# Tuning a nanobody against a FimD/PapC C-terminal domain

The surface this nanobody covers is a stretch of β-strands bearing exposed tyrosines, with polar and charged residues at its edges and a helix alongside. It belongs to a FimD/PapC C-terminal domain-containing protein from Morganella morganii.

Target sequence: MCIHLNLMIFTKIIRGFISTRQEFYLHAVRQNGRPLPFGTEVTDGNNNSIGYVGQNSLLYIRSETRPEQINVRLTDTDSGYCRITLTPDPQSEPLPCAE

Starting nanobody: QVQLVQSGGGLVQAGGSLRLSCAASVRGYDIIRSGWYRQAPGKQRELVADINVFRDENYADSGKGRFTISRDNAKNTVYLQMNRLKPEDTAVYYCHALLFSHYELDAWGQGTQVTVSS

Predicted structure:
């Protein structure tokens, strides 16, 4: 499944029209395969809040531009977060959230 | 078949308040958009308020400033707080939700009567 495929459909569902803002969902998991913590805020590489973790490790993202990195707060690691890297090329879901 | 469970509603005097609730009992789905519609006898069903997964709120002019929509993601529940109610708010109120877990599910509540007396 390609992240790009869901961008336009998701935007229409939420707003009823196509937006220039990047609104999409993605599936990501921790490197141990466990789901990301429900309800956790997610940020971009500049610490801007861009969304949150929904059910079953689905992330809902709204950002002015496509983020290159998505950080997810974790309370059970020394670093306190894991990082998802988005690339221009298609990526297979679930994406790893690197700790 | 997914059903939304509504609660709240009833009879209230003009100037009063009511809070409507709408819960999705289906596990593993997120509410990506949800809202309240109302229908008075002989009229078309009309949007009252909605809220999306990013918590953007939209209000019809008839309730703007008096009604507040909110959501509790942990409970998969949406609330409509209606203040300073008027007789013209009398209608059956239906909740609607678009649920998502890789596939979209469109669901409606059973309806609840709101009656505002003078």
């Amino acid at each position: 499944m390609c992240i790009h495929l869901n961008l336009m459909i998701f935007t229409k569902i939420i707003r009823g029209f196509i937006s220039t803002r990047q609104e999409f969902y993605l599936h990501a998991v921790r490197q141990n395969g466990r789901p990301l913590p429900f309800g956790t805020e997610v940020t971009d590489g500049n610490n801007n809040s861009i969304g949150y973790v929904g059910q079953n490790s689905l992330l809902y993202i709204r950002s002015e531009t496509r983020p290159e990195q998505i950080n997810v707060r974790l309370t059970d690691t020394d670093s306190g977060y894991c990082r998802i890297t988005l690339t221009p090329d298609p990526q297979s879901e679930p994406l790893p959230c690197a700790e | 078949q997914v059903q939304l469970v509504q609660s709240g509603g009833g009879l209230v005097q003009a100037g009063g308040s009511l809070r409507l609730s709408c819960a999705a009992s289906v596990r593993g789905y997120d509410i990506i958009r949800s809202g309240w519609y109302r229908q008075a006898p002989g009229k078309q069903r009309e949007l009252v308020a909605d809220i999306n997964v990013f918590r953007d709120e939209n209000y019809a002019d008839s309730g703007k400033g008096r009604f507040t929509i909110s959501r509790d993601n942990a409970k998969n529940t949406v609330y409509l707080q209606m203040n300073r109610l008027k007789p013209e708010d009398t209608a059956v109120y239906y909740c609607h939700a678009l649920l998502f877990s890789h596939y979209e599910l469109d669901a409606w509540g059973q309806g609840t009567q709101v009656t505002v007396s003078s």

All structures and binding effects here are computed, not measured. Numbering runs sequentially along each chain, without an antibody scheme. Each candidate changes the binder and is compared with the template, the best design so far.

## p.Val53Met/p.Phe54Arg

In CDR2, Val53 rests on target Tyr52 and Tyr60, while Phe54 lies against target Glu23, Tyr60, Ile61 and Arg62. This candidate is predicted to lose affinity heavily and is dropped. No reliable pose emerges. Arginine may be repelled by target Arg62, although methionine could also be responsible.

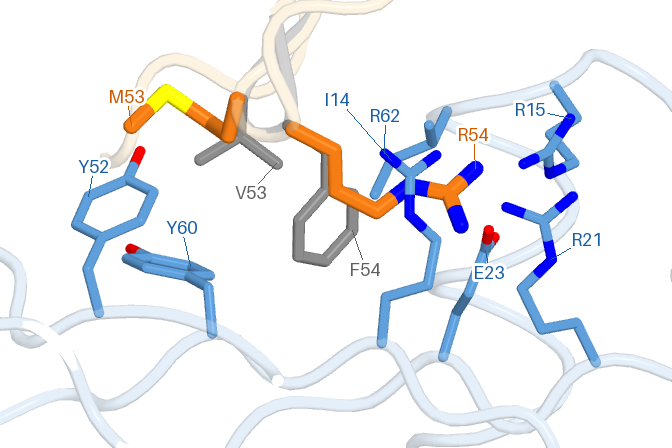
Changes p.Val53Met/p.Phe54Arg (old side chains gray, new orange) are laid onto the template's pose near target Glu23, Tyr52, Tyr60 and Arg62 (blue). Only one of the repeated predictions is pictured each time, with dashes for its possible hydrogen bonds; the text goes by what most predictions agree on, which may be fewer bonds.

## p.Ile32Leu/p.Leu98Ile

Ile32 in CDR1 touches target Tyr60, and Leu98 in CDR3 has no steady partner. Here the computed call is that binding is up, and this becomes the template.

Leu32 keeps target Tyr60 and adds Phe10 and Ile13 on the target's helix. Ile98 also reaches target Ile13, and binder Phe54 gains a backbone hydrogen bond to target Arg62. Both changes only move a side-chain branch, which together probably lets the binder bury more nonpolar surface.

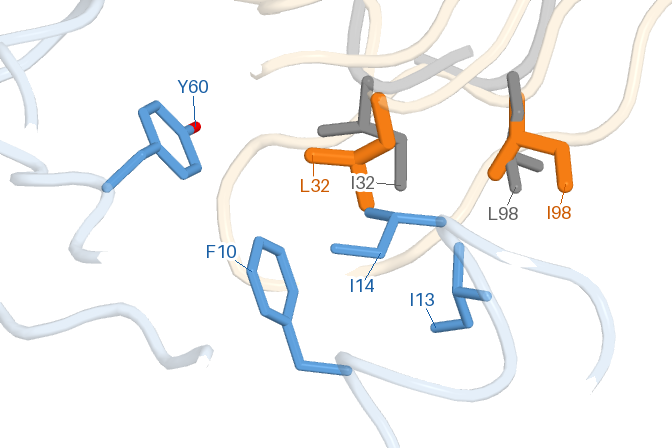
Changes p.Ile32Leu/p.Leu98Ile appear with target Phe10, Ile13, Ile14 and Tyr60.

## p.Asp56Ser/p.Ser101Arg

Asp56 in CDR2 forms a salt bridge with target Arg62, close to the target's like-charged Glu23. Ser101 in CDR3 hydrogen-bonds to target Asn56. In predicted binding, the candidate is severely impaired, so the template stays.

Ser56 hydrogen-bonds to target Arg62, Arg101 only grazes target Asn56 and Leu58, and several helix contacts disappear. Relieving the repulsion apparently cannot repay these losses.

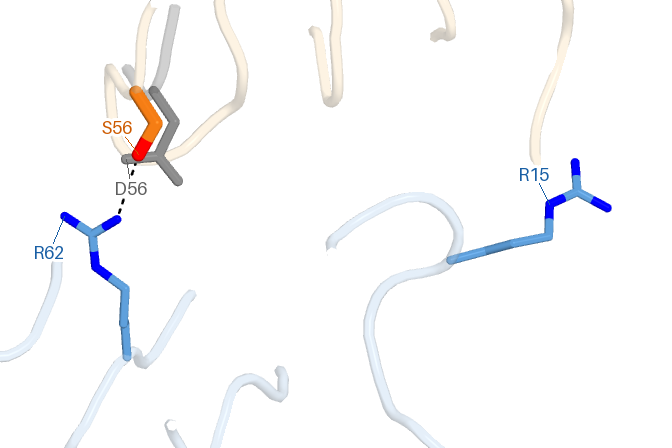
Change p.Asp56Ser appears with target Arg15 and Arg62.

## p.Gly28Tyr/p.Arg33His/p.Phe54Thr

In CDR1, Gly28's backbone hydrogen-bonds to target Asn56, and Arg33 bonds to the backbone of target Ile13. Phe54 now touches target Phe10 and Ile14 besides its strand partners. If you make these changes, modelled binding falls steeply, and none is kept. The pose is uncertain, perhaps because threonine is too small to span helix and strands.

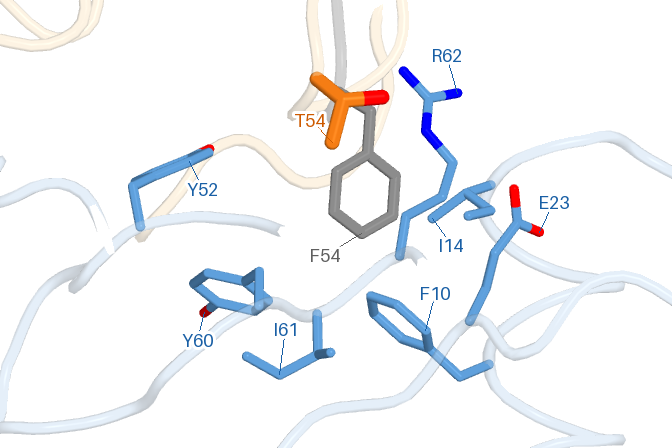
Change p.Phe54Thr is laid onto the template's pose near target Phe10, Ile14, Tyr60 and Arg62.

## p.Ile31Val/p.Val53Ile/p.Ile98Leu

Ile31 in CDR1 makes no lasting contact, Val53 meets target Tyr52 and Tyr60, and Ile98 meets target Ile13. The short version is that binding is expected to worsen, so the template stands.

All three replacements behave much like their predecessors. Binder Asn73 gains a hydrogen bond to target Tyr52, but binder Phe54 loses its bond to target Arg62 and binder Phe100 leaves target Leu58. The cost may therefore be indirect.

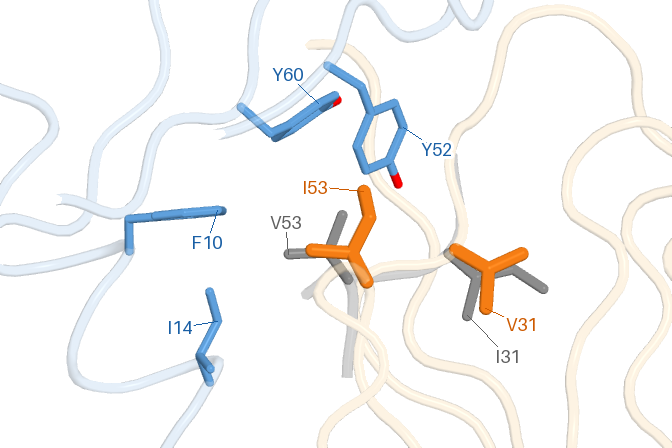
Changes p.Ile31Val/p.Val53Ile appear with target Phe10, Ile14, Tyr52 and Tyr60.

## p.Gly28His/p.Tyr29Phe/p.His102Phe

Gly28 bonds through its backbone to target Asn56, Tyr29 brushes target Gln55, and His102 in CDR3 rests on target Leu58. Modelled together, the changes appear to enhance binding, and all enter the template.

His28 and Phe29 preserve the old contacts, while Phe102 covers target His27, Asn56 and Leu58. Its larger, less polar ring plausibly outweighs the hydrogen bonds lost at binder Arg33 and Phe54, though its effect is not isolated.

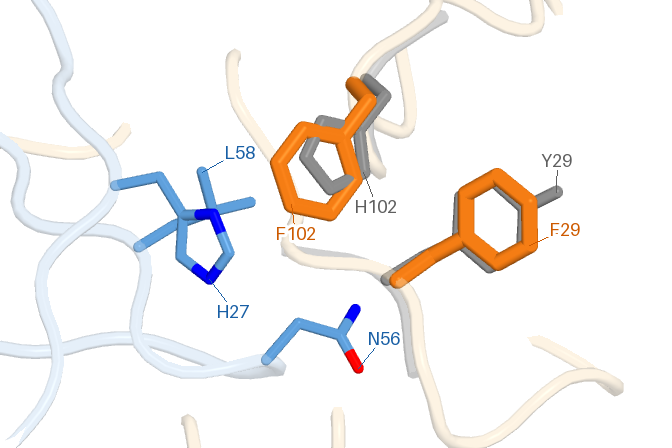
Changes p.Tyr29Phe/p.His102Phe appear with target His27, Asn56 and Leu58.

## p.Asp30Gly/p.Leu32Ala/p.Asp56Glu

Asp30 in CDR1 nestles against target Gly54, Gln55 and Tyr60, hydrogen-bonding to the tyrosine and the glutamine's backbone. Leu32 touches target Phe10, Ile13 and Tyr60, and Asp56 pairs with target Arg62. The candidate loses much of its predicted affinity and is discarded. It has no dependable pose, probably because glycine and alanine remove hydrogen bonding and packing together.

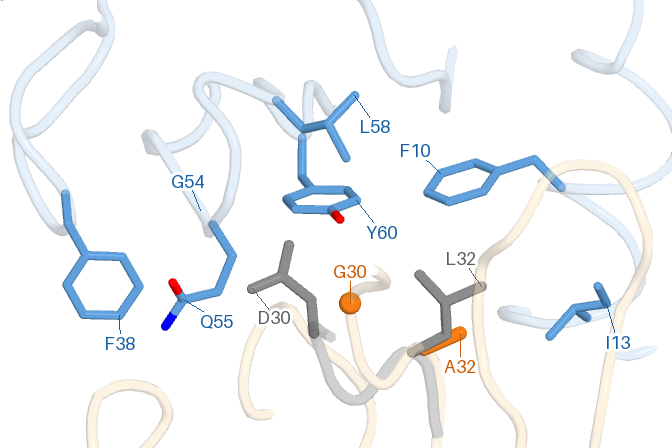
Changes p.Asp30Gly/p.Leu32Ala are laid onto the template's pose near target Phe10, Ile13, Gln55 and Tyr60.

## p.Asp30Asn/p.Leu32Phe/p.Phe54Gln

All three original residues touch target Tyr60. The computed call is that binding is sharply down, and the template stays. The binder cannot be placed with confidence. Lost charge at position 30, crowding at 32 or added polarity at 54 could each contribute.

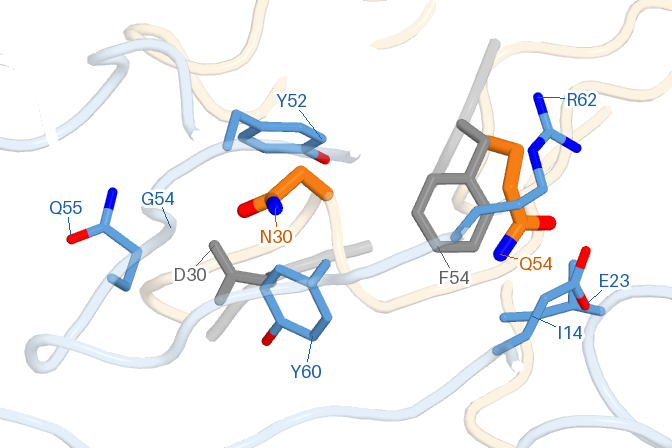
Changes p.Asp30Asn/p.Phe54Gln are laid onto the template's pose near target Glu23, Gln55, Tyr60 and Arg62.

## p.Arg33Val/p.Val53His/p.Phe100Leu

Arg33 now only skims target Ile13, and Val53 contacts target Ile14, Tyr52 and Tyr60. Phe100 in CDR3 lies on target Tyr25, Leu58 and Tyr60. In modelled binding, this candidate is greatly impaired and is set aside.

Val33 has no steady partner, and His53 packs against target Phe10 and Tyr60. Leu100 retains the ring's partners, but binder Phe54 leaves target Glu23 and binder Ser101 loses its hydrogen bond. Touching the same residues need not mean fitting them equally well.

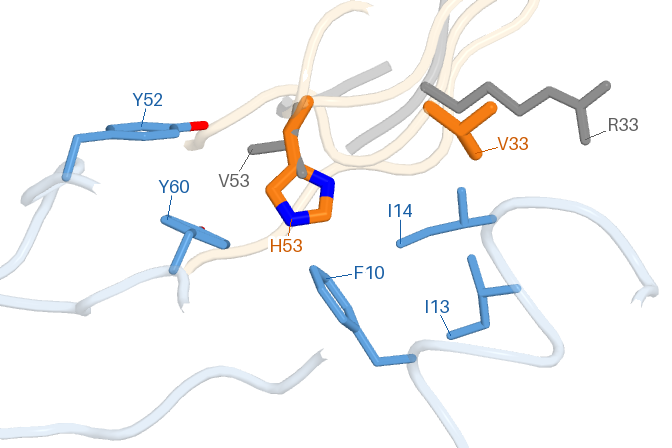
Changes p.Arg33Val/p.Val53His appear with target Phe10, Ile13, Ile14, Tyr52 and Tyr60.

## p.Asp30His/p.Arg33Ile/p.Phe54Tyr

Asp30 bonds to target Gln55 and Tyr60, Arg33 skims target Ile13, and Phe54 spans helix and strands. Make these changes and predicted binding plunges, so the template is retained. No trustworthy pose results; histidine may be too bulky for the aspartate's site.

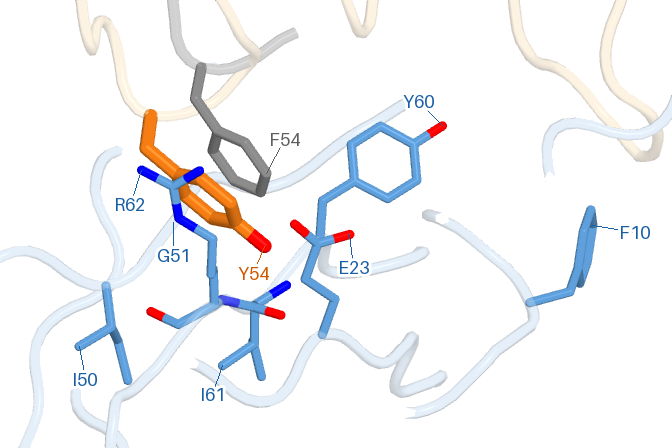
Change p.Phe54Tyr appears with target Phe10, Glu23, Tyr60, Ile61 and Arg62.

## p.Asn52Glu/p.Phe54Asp

In CDR2, Asn52 and Phe54 both touch target Ile14, with the ring also beside target Glu23. In short, far worse binding is expected, and neither change survives. The pose is unresolved. Two new carboxylates probably suit this partly nonpolar site poorly, especially with a glutamate nearby.

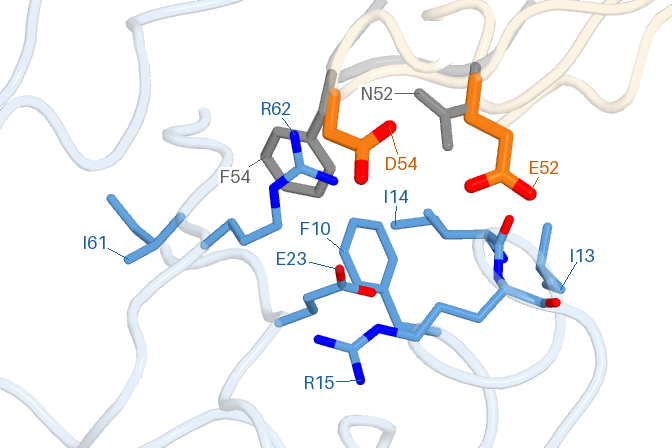
Changes p.Asn52Glu/p.Phe54Asp are laid onto the template's pose near target Ile14, Glu23 and Arg62.

## p.Phe29Leu/p.Asp30Glu/p.Phe102Leu

Phe29 brushes target Gln55, Asp30 bonds to that residue's backbone, and Phe102 covers target His27, Asn56 and Leu58. As modelled, the combination appears to impair binding severely and is rejected. No convincing pose is found. Glutamate keeps the charge, but its extra length may misplace the carboxylate.

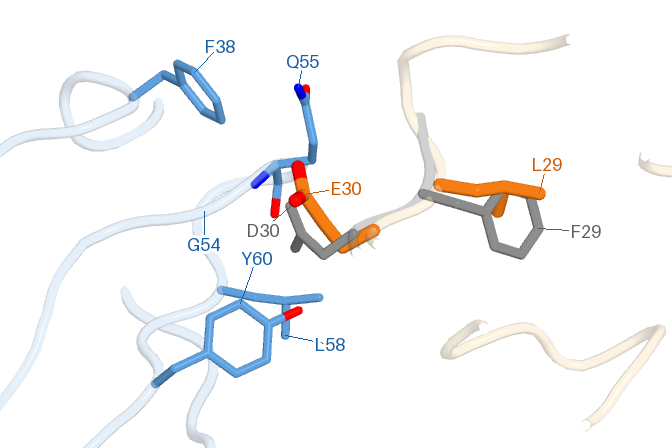
Changes p.Phe29Leu/p.Asp30Glu are laid onto the template's pose near target Gly54, Gln55 and Tyr60.

## p.His28Thr/p.Phe54Tyr

His28's backbone bonds to target Asn56, and Phe54 reaches from the strands to target Phe10 and Ile14. This candidate loses predicted affinity and is not kept.

Thr28 preserves the backbone bond. Tyr54 gains hydrogen bonds to target Ile61 and Arg62 but leaves the helix, suggesting that nonpolar packing is worth more here than added polar contacts.

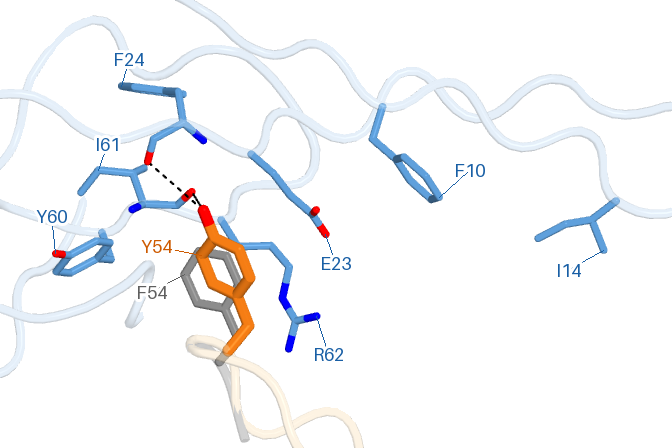
Change p.Phe54Tyr appears with target Phe10, Ile14, Ile61 and Arg62.

## p.Phe29Val/p.Phe100Ser

Phe29 lightly touches target Gln55, while Phe100 covers target Tyr25, Leu58 and Tyr60. The prediction is that binding is far down, so the template holds.

Val29 keeps the light touch, but Ser100 merely grazes target Leu58 and Tyr60. The pose shifts, and binder Ser101 and Phe102 lose their hold on target Asn56. The ring at position 100 probably seats this whole stretch of CDR3.

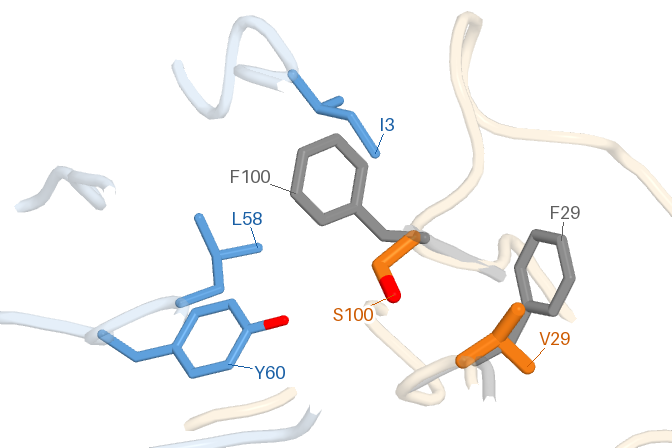
Changes p.Phe29Val/p.Phe100Ser appear with target Ile3, Leu58 and Tyr60, the template laid onto the new pose.

## p.Phe54Leu/p.Phe100Trp

Both original rings press against target Tyr60. In computed binding, the candidate is strongly impaired and is abandoned. It yields no reliable pose. Since both replacements are hydrophobic, size and shape likely matter too.

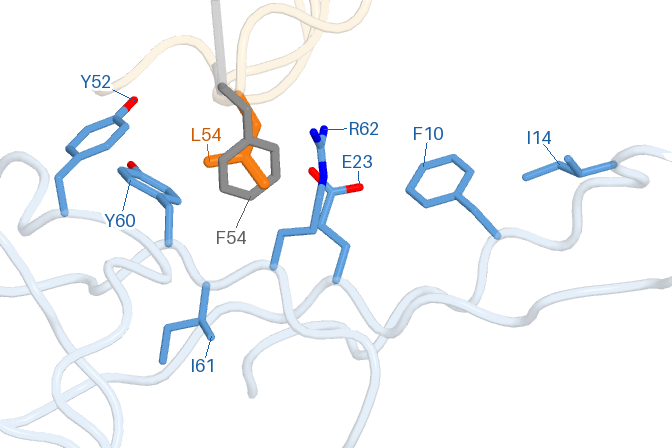
Change p.Phe54Leu appears with target Phe10, Ile14, Tyr60 and Arg62.

## p.Phe29Asn/p.Asp30Thr

Phe29 skims target Gln55, and Asp30 hydrogen-bonds to target Gln55 and Tyr60. If you make this pair, expected binding drops sharply, and the template stays. Placement is again uncertain, plausibly because threonine's hydroxyl cannot stand in for a carboxylate.

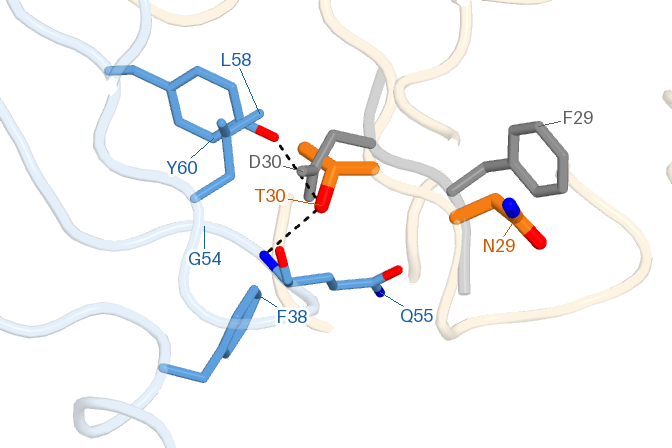
Changes p.Phe29Asn/p.Asp30Thr appear with target Gly54, Gln55 and Tyr60.

## What this target wants from a binder

The best design overall carries p.Gly28His/p.Tyr29Phe/p.Ile32Leu/p.Leu98Ile/p.His102Phe. It has a confidently modelled interface and is predicted to bind better than the starting nanobody.

Final sequence: QVQLVQSGGGLVQAGGSLRLSCAASVRHFDILRSGWYRQAPGKQRELVADINVFRDENYADSGKGRFTISRDNAKNTVYLQMNRLKPEDTAVYYCHAILFSFYELDAWGQGTQVTVSS

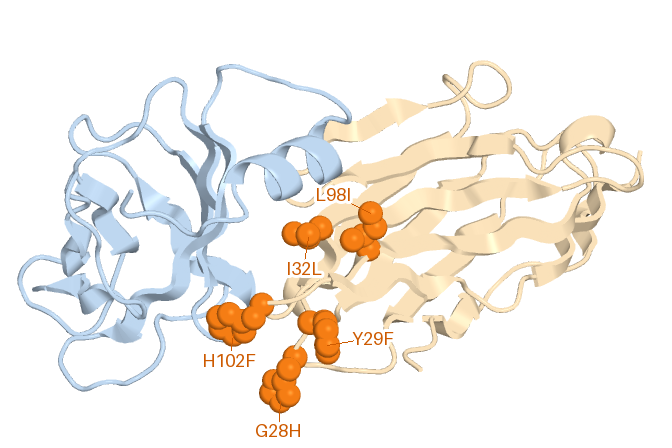
The final complex shows the target in pale blue and the binder in pale orange, with changed side chains as orange spheres.

The predictions favor surrounding target Tyr60 with binder Asp30, Leu32, Val53, Phe54 and Phe100. That means a short carboxylate at position 30, branched aliphatic side chains at 32 and 53, and plain phenyl rings at 54 and 100. Around this core, they favor binder Leu32 and Ile98 against the helix, Phe102 over target Leu58, Asp56 paired with target Arg62, and Ser101 bonded to target Asn56.

Because changes always come in groups, each preference is an inference. With that caution, the predictions argue against replacing binder Asp30 even with a close relative, enlarging Val53, resizing Phe54 or Phe100, or trading their nonpolar packing for charge or extra hydrogen bonds.